# Reading a Two-Helix Interface on Actin-Related Protein 2/3 Complex Subunit 5

The target is actin-related protein 2/3 complex subunit 5 from Agaricomycotina, and the binder is an 86-residue minibinder.

Target sequence: MSDYAFRKIDIDALDEDVLLPSDLYDPDPRGPDGVLEDAKRRSSEVRGLVSRGDVTGALNTILTDPPYGDGVDEAKNLTTSSLLLILNSTRSADIPNLIKNLDQVQQDRLMAYLYKGMAALGQGGEVSGSVLLTWHEKLTEAAGVGCIVRVMTDRKTL

Starting binder sequence: SPRDELLEFLVGIIARFLDHYGDEFNMTDEQREKVKRLKAEADADLAEEMLELADDILEANAGKKDSPYYKFLDMHRDMLAEALNQ

Computed backbone of the complex, before any changes:
Amino acid sequence: MSDYAFRKIDIDALDEDVLLPSDLYDPDPRGPDGVLEDAKRRSSEVRGLVSRGDVTGALNTILTDPPYGDGVDEAKNLTTSSLLLILNSTRSADIPNLIKNLDQVQQDRLMAYLYKGMAALGQGGEVSGSVLLTWHEKLTEAAGVGCIVRVMTDRKTL
Amino acid sequence: SPRDELLEFLVGIIARFLDHYGDEFNMTDEQREKVKRLKAEADADLAEEMLELADDILEANAGKKDSPYYKFLDMHRDMLAEALNQ
Repeated sequence: MSDYAFRKIDIDALDEDVLLPSDLYDPDPRGPDGVLEDAKRRSSEVRGLVSRGDVTGALNTILTDPPYGDGVDEAKNLTTSSLLLILNSTRSADIPNLIKNLDQVQQDRLMAYLYKGMAALGQGGEVSGSVLLTWHEKLTEAAGVGCIVRVMTDRKTL
Repeated sequence: SPRDELLEFLVGIIARFLDHYGDEFNMTDEQREKVKRLKAEADADLAEEMLELADDILEANAGKKDSPYYKFLDMHRDMLAEALNQ
């Protein structure tokens, strides 16, 4: 049970003004403009790193301080697009070694993005589902099902 | 409840997956229609129906166990079954 303030237990469970879980996250100290500026900078860095074949550097860049929560949709879109570019640019044989270079927090973030990509399938997405499934398989092999459970129960929204 | 939230999530992800990748499986027209309904009405109350559907599809496609599509379905079916037994 991750949230005792869950709206349904309250006497106001039917009140449409009850705070949603997304309303409870801490404000990002960068502010909305700073979050967007960082996302633009990282998107540019990722394209450069991928073009030079530095996929590990690209993953580390994009999985650092990602945009969470409300009010930063443009930053979220840029970050998700940059991640999907990395996934599309990676040879299947290289995926296990790339995952081993990520710590648990980065692995959980990557898994969250894989599920975000899968939820968008059929909406004219930027990545094929087979790429997402391949990364999901390799990440699950390395990180275990516990990674998936943490992602499914995480209140932060990428 | 957290259990119901997990069940609803699993029903939804499996339904969207099967709707999008249905052509990678041997599925009947009836099964395809069930997938569309489960996708539209994803809810914890439909978890047992989703589990039965996933088991039927996996059985009919046992010759494709090396496929990433089969593996994805099989793994999420196992997670759904575990959550139902909570």

Every effect reported here rests on how a structure prediction model rates the interface; the structures and outcomes alike are computed, not measured.

## Helix 1 and helix 4 together

Q: Are proline 2 to valine and phenylalanine 72 to threonine, made together, something I'd regret ordering, binding-wise?

A: Probably; binding is predicted to get worse, so the parent sequence stays as it is. Pro2, near the start of helix 1, has no steady contact with the target to lose. Phe72, on helix 4, packs against target Met118, Leu133 and His136. After the edits, the model can't place either new side chain reliably. Threonine is smaller and more polar than phenylalanine, which probably suits this largely greasy site less well, but the two edits came together and the step can't divide the blame.

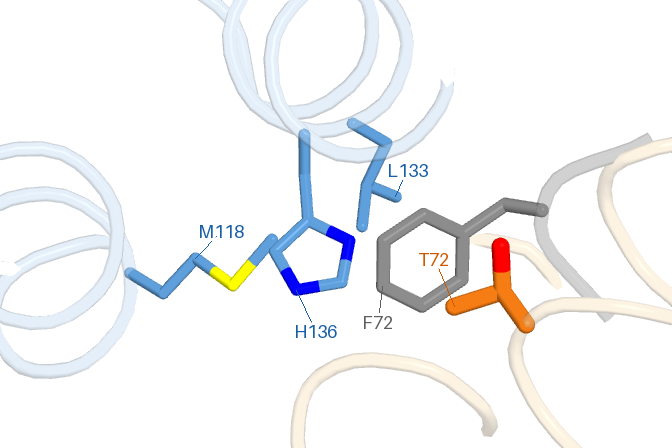
Close-up of phenylalanine 72 to threonine, with the old side chain in gray, the new one in orange, and target Met118, Leu133 and His136 in blue. Here and below, any dashes link polar atoms that lie close in one sampled model; the text counts only contacts that most of the models share.

Q: Would phenylalanine 9 to tryptophan plus methionine 79 to valine tighten or loosen the grip on the target?

A: Neither, likely; predicted binding stays about the same, and the parent sequence is kept. On helix 1, Trp9 rests on target Tyr115 and Met152, just as Phe9 does. On helix 4, Met79 packs against target Val145, Ile148 and Met152, while the shorter Val79 only grazes Val145. Elsewhere, the binder's His76 picks up packing against target Tyr115. One reading is that this gain offsets the thinner contact at 79, though the pair doesn't show what either edit does alone.

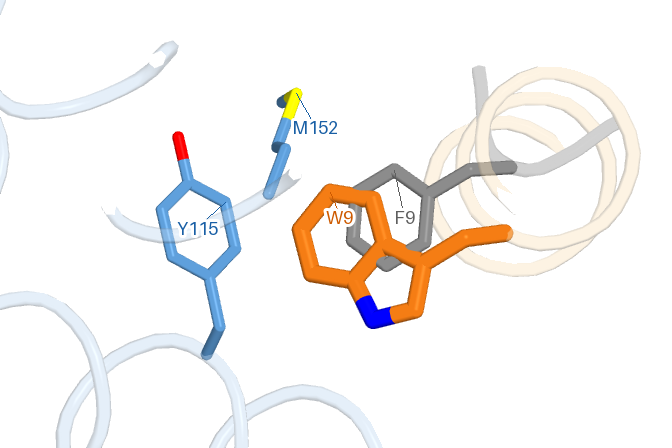
Close-up of phenylalanine 9 to tryptophan, with target Tyr115 and Met152.

Q: Give me a call on leucine 10 to lysine with tyrosine 69 to phenylalanine: keep, cut, or indifferent?

A: Cut; binding is predicted to worsen, and neither edit is carried forward. Leu10 sits on helix 1 against target Met152, and Tyr69 sits on helix 4 against target Leu133. With both changed, neither new side chain has a dependable position in the model. Lysine brings a positive charge to a spot where leucine met a greasy methionine, a likely mismatch. Tyrosine to phenylalanine is a gentler change, removing only a hydroxyl, but the step doesn't test it separately.

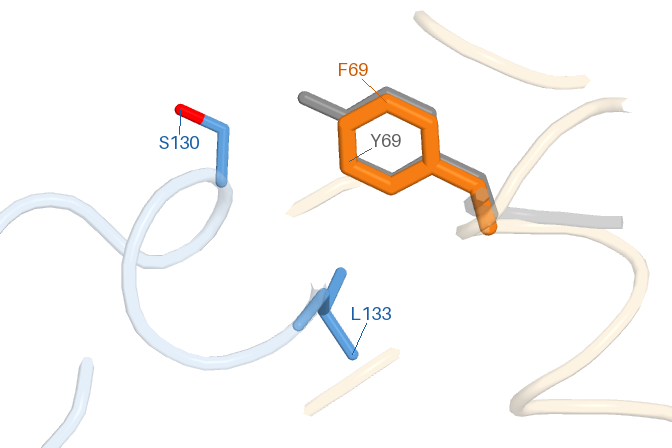
Close-up of tyrosine 69 to phenylalanine, with target Ser130 and Leu133.

## From the end of helix 4 to the middle of helix 1

Q: Is methionine 79 to leucine harmful or helpful to the complex with the target?

A: Helpful, and by a large margin in the prediction; Leu79 joins the parent sequence. The contacts don't explain why. Met79 packs against target Val145, Ile148 and Met152, whereas Leu79 makes only light contact with Val145 and Ile148. The binder's His76 gains packing on target Tyr115, but the same gain accompanied the valine edit at 79, where the predicted result was flat. What can be said is that leucine keeps the position greasy, and that counting contacts would have missed this improvement.

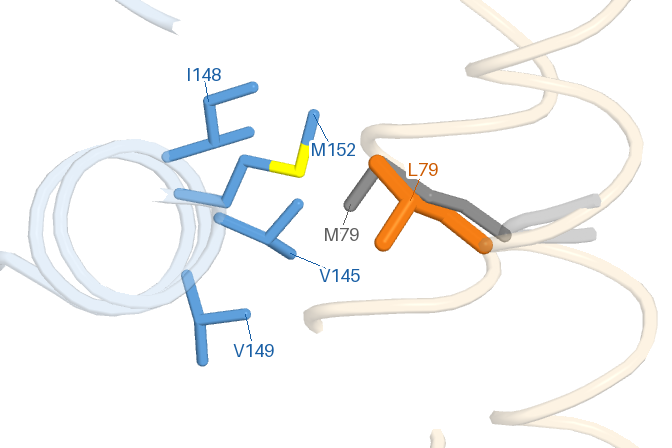
Close-up of methionine 79 to leucine, with target Val145, Ile148, Val149 and Met152.

Q: Is histidine 20 to glutamate something I'd regret ordering, binding-wise?

A: Yes, probably a lot; binding is predicted to get far worse, and His20 stays. This residue is on helix 1, packed against target Leu121. Glu20 still packs there, so the loss isn't a matter of a missing neighbor. The likelier problem is the negative charge that glutamate usually carries, now held against a greasy leucine. Next door, the binder's Tyr21 also loses its packing on target Leu133.

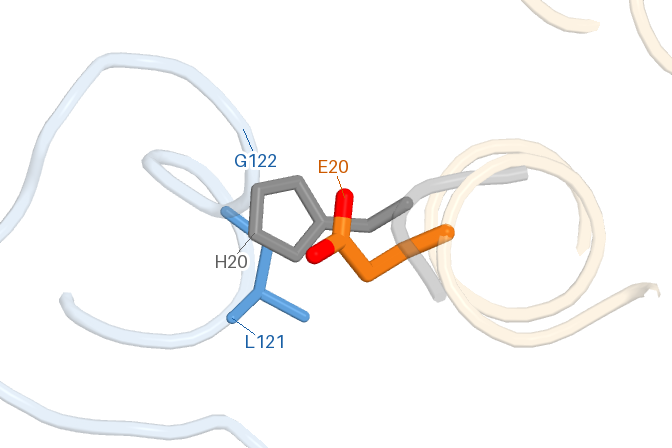
Close-up of histidine 20 to glutamate, with target Leu121 and Gly122.

Q: Would isoleucine 13 to valine tighten or loosen the grip on the target?

A: Tighten it, according to the prediction; Val13 enters the parent sequence. Position 13 is on helix 1, facing target Tyr115, and both side chains pack against that tyrosine. Valine is slightly smaller but just as greasy, so the character of the contact is preserved. The binder also shifts in its predicted pose, which may matter more than the side chain itself. The listed contacts don't settle the cause.

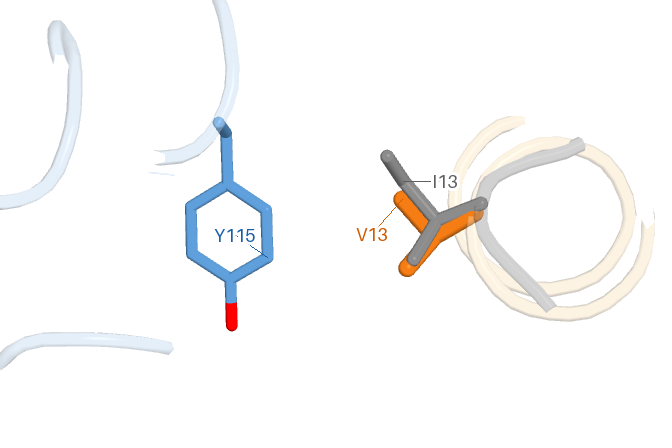
Close-up of isoleucine 13 to valine beside target Tyr115, with the old binder laid onto the new pose.

Q: Give me a call on tyrosine 21 to isoleucine: keep, cut, or indifferent?

A: Cut; binding is predicted to worsen, so Tyr21 remains. On helix 1, Tyr21 packs against target Leu121, Gly129 and Leu133, and its side chain hydrogen-bonds to the backbone of target Gly129 and Ser130. Ile21 holds no steady contact with the target, and the pose moves. Isoleucine is greasy enough for the leucines, but it has neither an aromatic ring nor a hydroxyl, so it probably can't replace this mix of packing and hydrogen bonding.

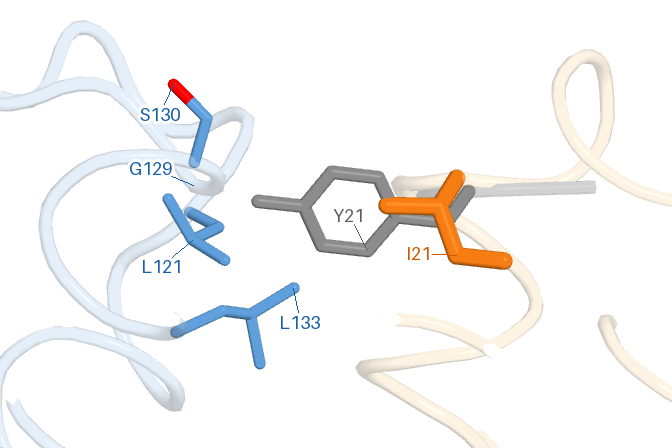
Close-up of tyrosine 21 to isoleucine, with target Leu121, Gly129, Ser130 and Leu133.

## The helix 4 face and its neighbors

Q: Is methionine 75 to leucine harmful or helpful to the complex with the target?

A: Helpful, by the prediction; Leu75 is carried forward. Met75, on helix 4, packs against target Thr140 in the parent sequence. Leu75 spreads itself more thinly, with light touches on target His136, Thr140, Val145 and Ile148. Meanwhile the binder's Glu5 loses its salt bridge with target Arg155, which would ordinarily look like a cost. The contacts therefore give no clean reason for the gain, beyond showing that another greasy side chain is well tolerated here.

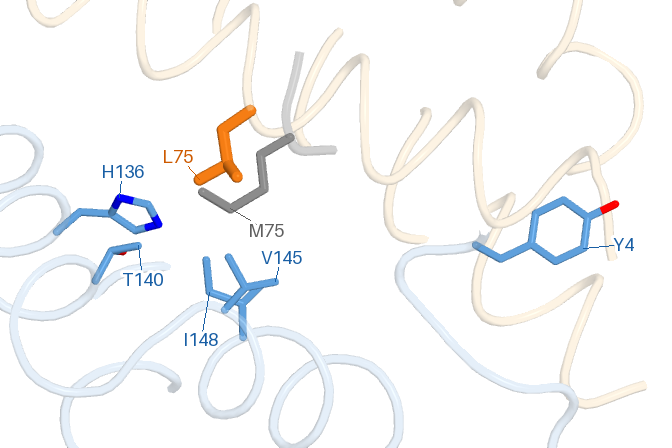
Close-up of methionine 75 to leucine, with target Tyr4, His136, Thr140, Val145 and Ile148.

Q: With the parent sequence now changed at 13 and 75, is histidine 20 to glutamate something I'd regret ordering, binding-wise?

A: Probably, and badly; binding is again predicted to get far worse, so the histidine is kept. As before, both His20 and Glu20 pack against target Leu121. This time no loss is seen at Tyr21, so that earlier change isn't needed to account for the drop. The charge of glutamate against a greasy leucine remains the simplest inference, and it holds in both backgrounds.

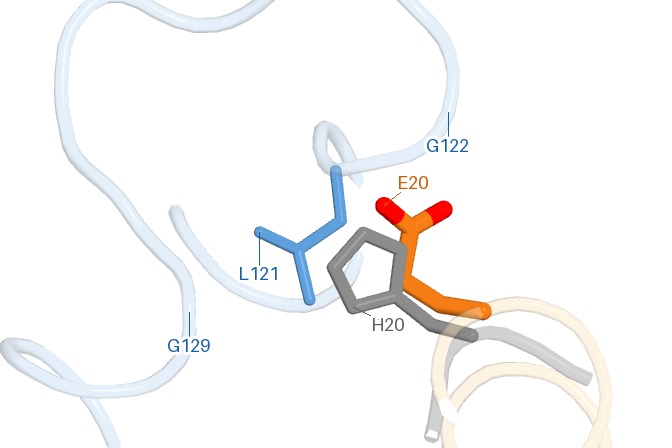
Close-up of histidine 20 to glutamate in the updated parent sequence, with target Leu121, Gly122 and Gly129.

Q: Would histidine 76 to valine tighten or loosen the grip on the target?

A: Loosen it, and greatly, in the prediction; His76 stays in the parent sequence. From helix 4, His76 both packs against target Tyr115 and hydrogen-bonds to it. The model finds no trustworthy placement for Val76. Valine's side chain can pack but can't form a hydrogen bond, so the loss of that polar partner for the tyrosine is a likely part of the damage.

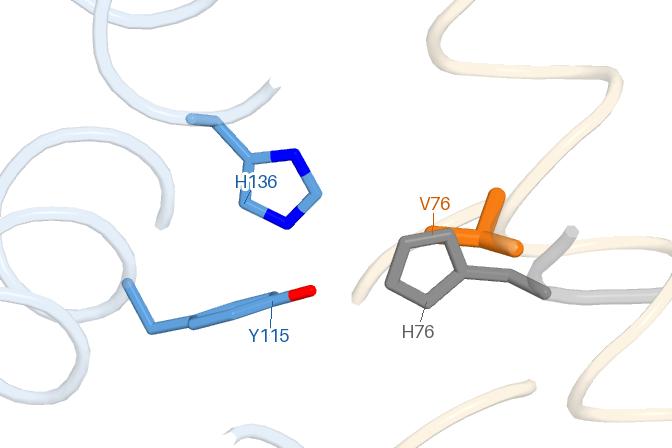
Close-up of histidine 76 to valine, with target Tyr115 and His136.

Q: Give me a call on glutamate 82 to tryptophan: keep, cut, or indifferent?

A: Indifferent; predicted binding is flat, and the parent sequence keeps Glu82. This position lies toward the far end of helix 4, where Glu82 has no steady contact with the target. Trp82 does find one, packing against target Val149, and the binder's Glu5 regains its salt bridge with target Arg155 as the pose shifts. Two new contacts with no predicted benefit are a useful caution: a large aromatic can reach the target without improving the whole.

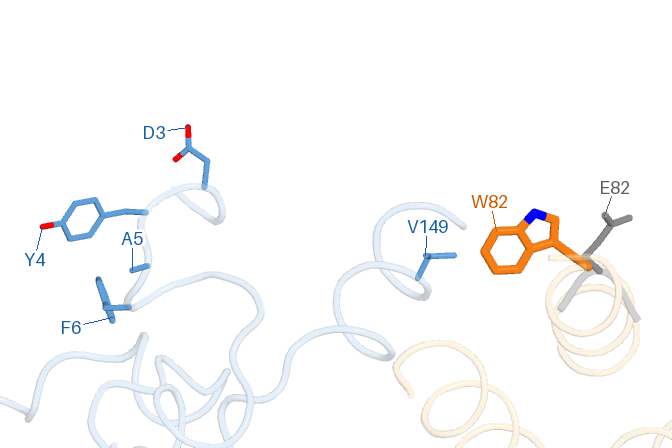
Close-up of glutamate 82 to tryptophan, with target Asp3, Tyr4, Ala5, Phe6 and Val149.

Q: Is leucine 79 to alanine harmful or helpful to the complex with the target?

A: Harmful, and severely so in the prediction; Leu79 is retained. In the current parent sequence, Leu79 packs against target Ile148 from helix 4. Ala79 has no steady contact, and the pose shifts. Alanine is greasy but small, so it probably leaves too little side chain to fill the space beside the isoleucine.

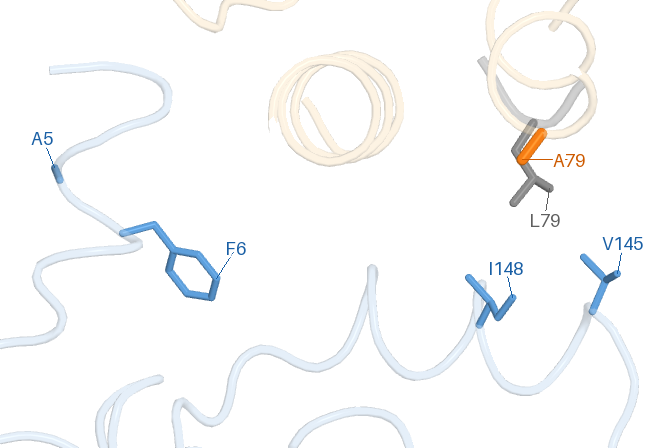
Close-up of leucine 79 to alanine, with target Ala5, Phe6, Val145 and Ile148.

## Aromatic side chains and the loop before helix 4

Q: Is tyrosine 21 to arginine something I'd regret ordering, binding-wise?

A: Very likely; binding is predicted to get far worse, and Tyr21 is kept. Here Tyr21 packs against target Leu121 and Gly129, with its side chain hydrogen-bonded to the backbone of Gly129. Arg21 makes no steady contact. Arginine is long and can hydrogen-bond, but it is charged and lacks the aromatic ring. Isoleucine lacked that ring too, so the ring seems to be part of what this position needs.

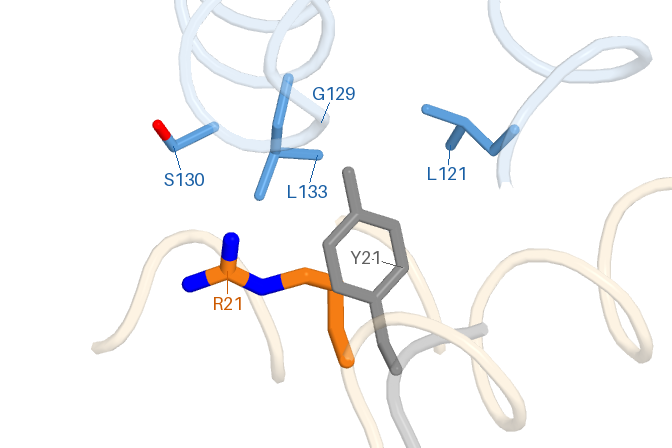
Close-up of tyrosine 21 to arginine, with target Leu121, Gly129, Ser130 and Leu133.

Q: Would phenylalanine 72 to threonine, this time on its own, tighten or loosen the grip on the target?

A: Loosen it, by a wide margin in the prediction; the parent sequence is unchanged. Phe72 packs against target Met118, Leu133 and His136, and Thr72 keeps only Leu133. The small, partly polar threonine probably can't cover the surface that the ring covers. Tested without the proline 2 edit, the change is still predicted to be costly, at least in this parent sequence.

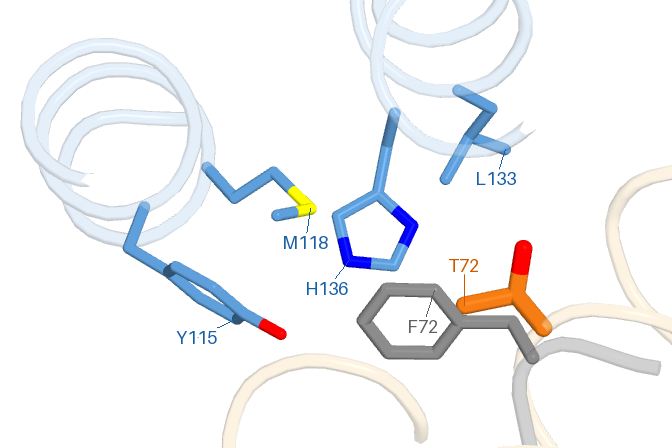
Close-up of phenylalanine 72 to threonine as a single edit, with target Tyr115, Met118, Leu133 and His136.

Q: Give me a call on phenylalanine 72 to asparagine: keep, cut, or indifferent?

A: Cut; binding is predicted to worsen, and Phe72 stays. The contact pattern matches the threonine edit: Asn72 holds on to target Leu133 but loses Met118 and His136. Asparagine is polar and has no ring, so the same inference applies, that this spot favors a broad, greasy side chain.

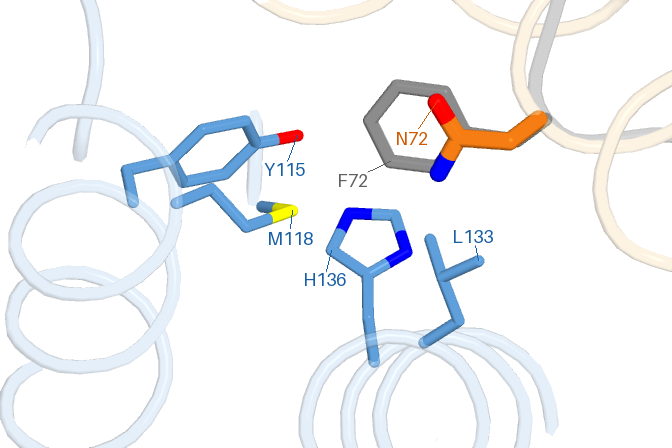
Close-up of phenylalanine 72 to asparagine, with target Tyr115, Met118, Leu133 and His136.

Q: Are serine 67 to threonine and glutamate 82 to aspartate, made together, harmful or helpful to the complex with the target?

A: Helpful, in the prediction; both edits are carried forward. Neither position has steady target contact before or after: 67 lies in the loop before helix 4, and 82 lies on that helix. The differences appear elsewhere. The binder's Glu5 forms a salt bridge with target Arg155, Leu6 packs on target Thr153, and Phe72 adds target Tyr115. In exchange, Tyr21 lets go of Leu121 and Tyr69 of Leu133. Both edits are conservative, and any effect must be indirect; which one matters is unknown.

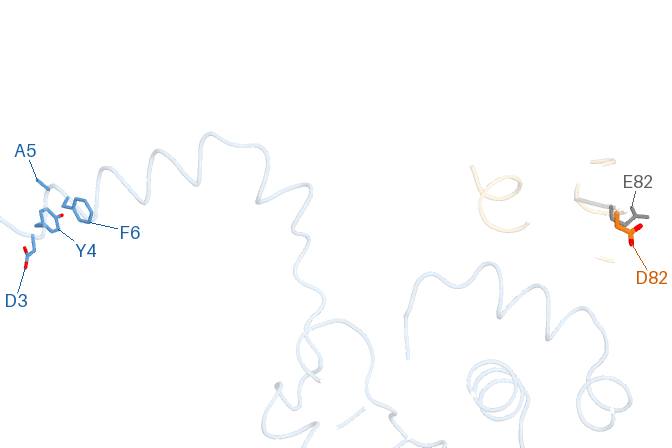
Close-up of glutamate 82 to aspartate, with target Asp3, Tyr4, Ala5 and Phe6.

The sequence from this last step is the overall best, predicted to bind far better than the starting design. It carries valine 13, threonine 67, leucine 75, leucine 79 and aspartate 82.

Final binder sequence: SPRDELLEFLVGVIARFLDHYGDEFNMTDEQREKVKRLKAEADADLAEEMLELADDILEANAGKKDTPYYKFLDLHRDLLADALNQ

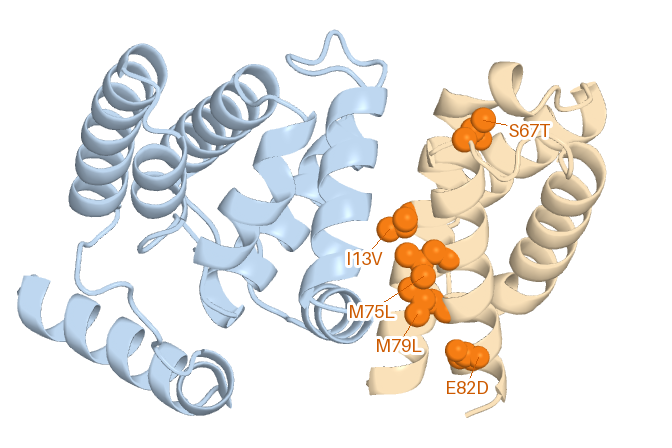
The whole final complex, with the target in pale blue, the binder in pale orange, and the side chains that differ from the start as orange spheres.

## What this target wants from a binder

The predictions favor a mostly greasy surface built from helices 1 and 4, with a few polar groups in particular places. Position 72 carries much of it: phenylalanine spans target Tyr115, Met118, Leu133 and His136, and small polar replacements are predicted to cost binding. Position 79 favors leucine over methionine, and alanine looks too small; valine was tried only alongside another edit. Leucine at 75 and valine at 13 are also favored, though their contacts don't say why.

Position 76 favors histidine, which both packs on and hydrogen-bonds to target Tyr115. Position 21 favors tyrosine over isoleucine or arginine, even though in the final model it keeps only its packing on target Leu133. At position 20, histidine beside target Leu121 is preferred, and glutamate is best avoided.

Some questions stay open. Lysine at 10 looks unpromising against target Met152, but it was never tested alone. Tryptophan at 9 shows no clear advantage, and at 82 it adds contact without predicted gain. The broader lesson is to match size and polarity to each neighbor first, and not to treat a longer list of contacts as proof of a better design.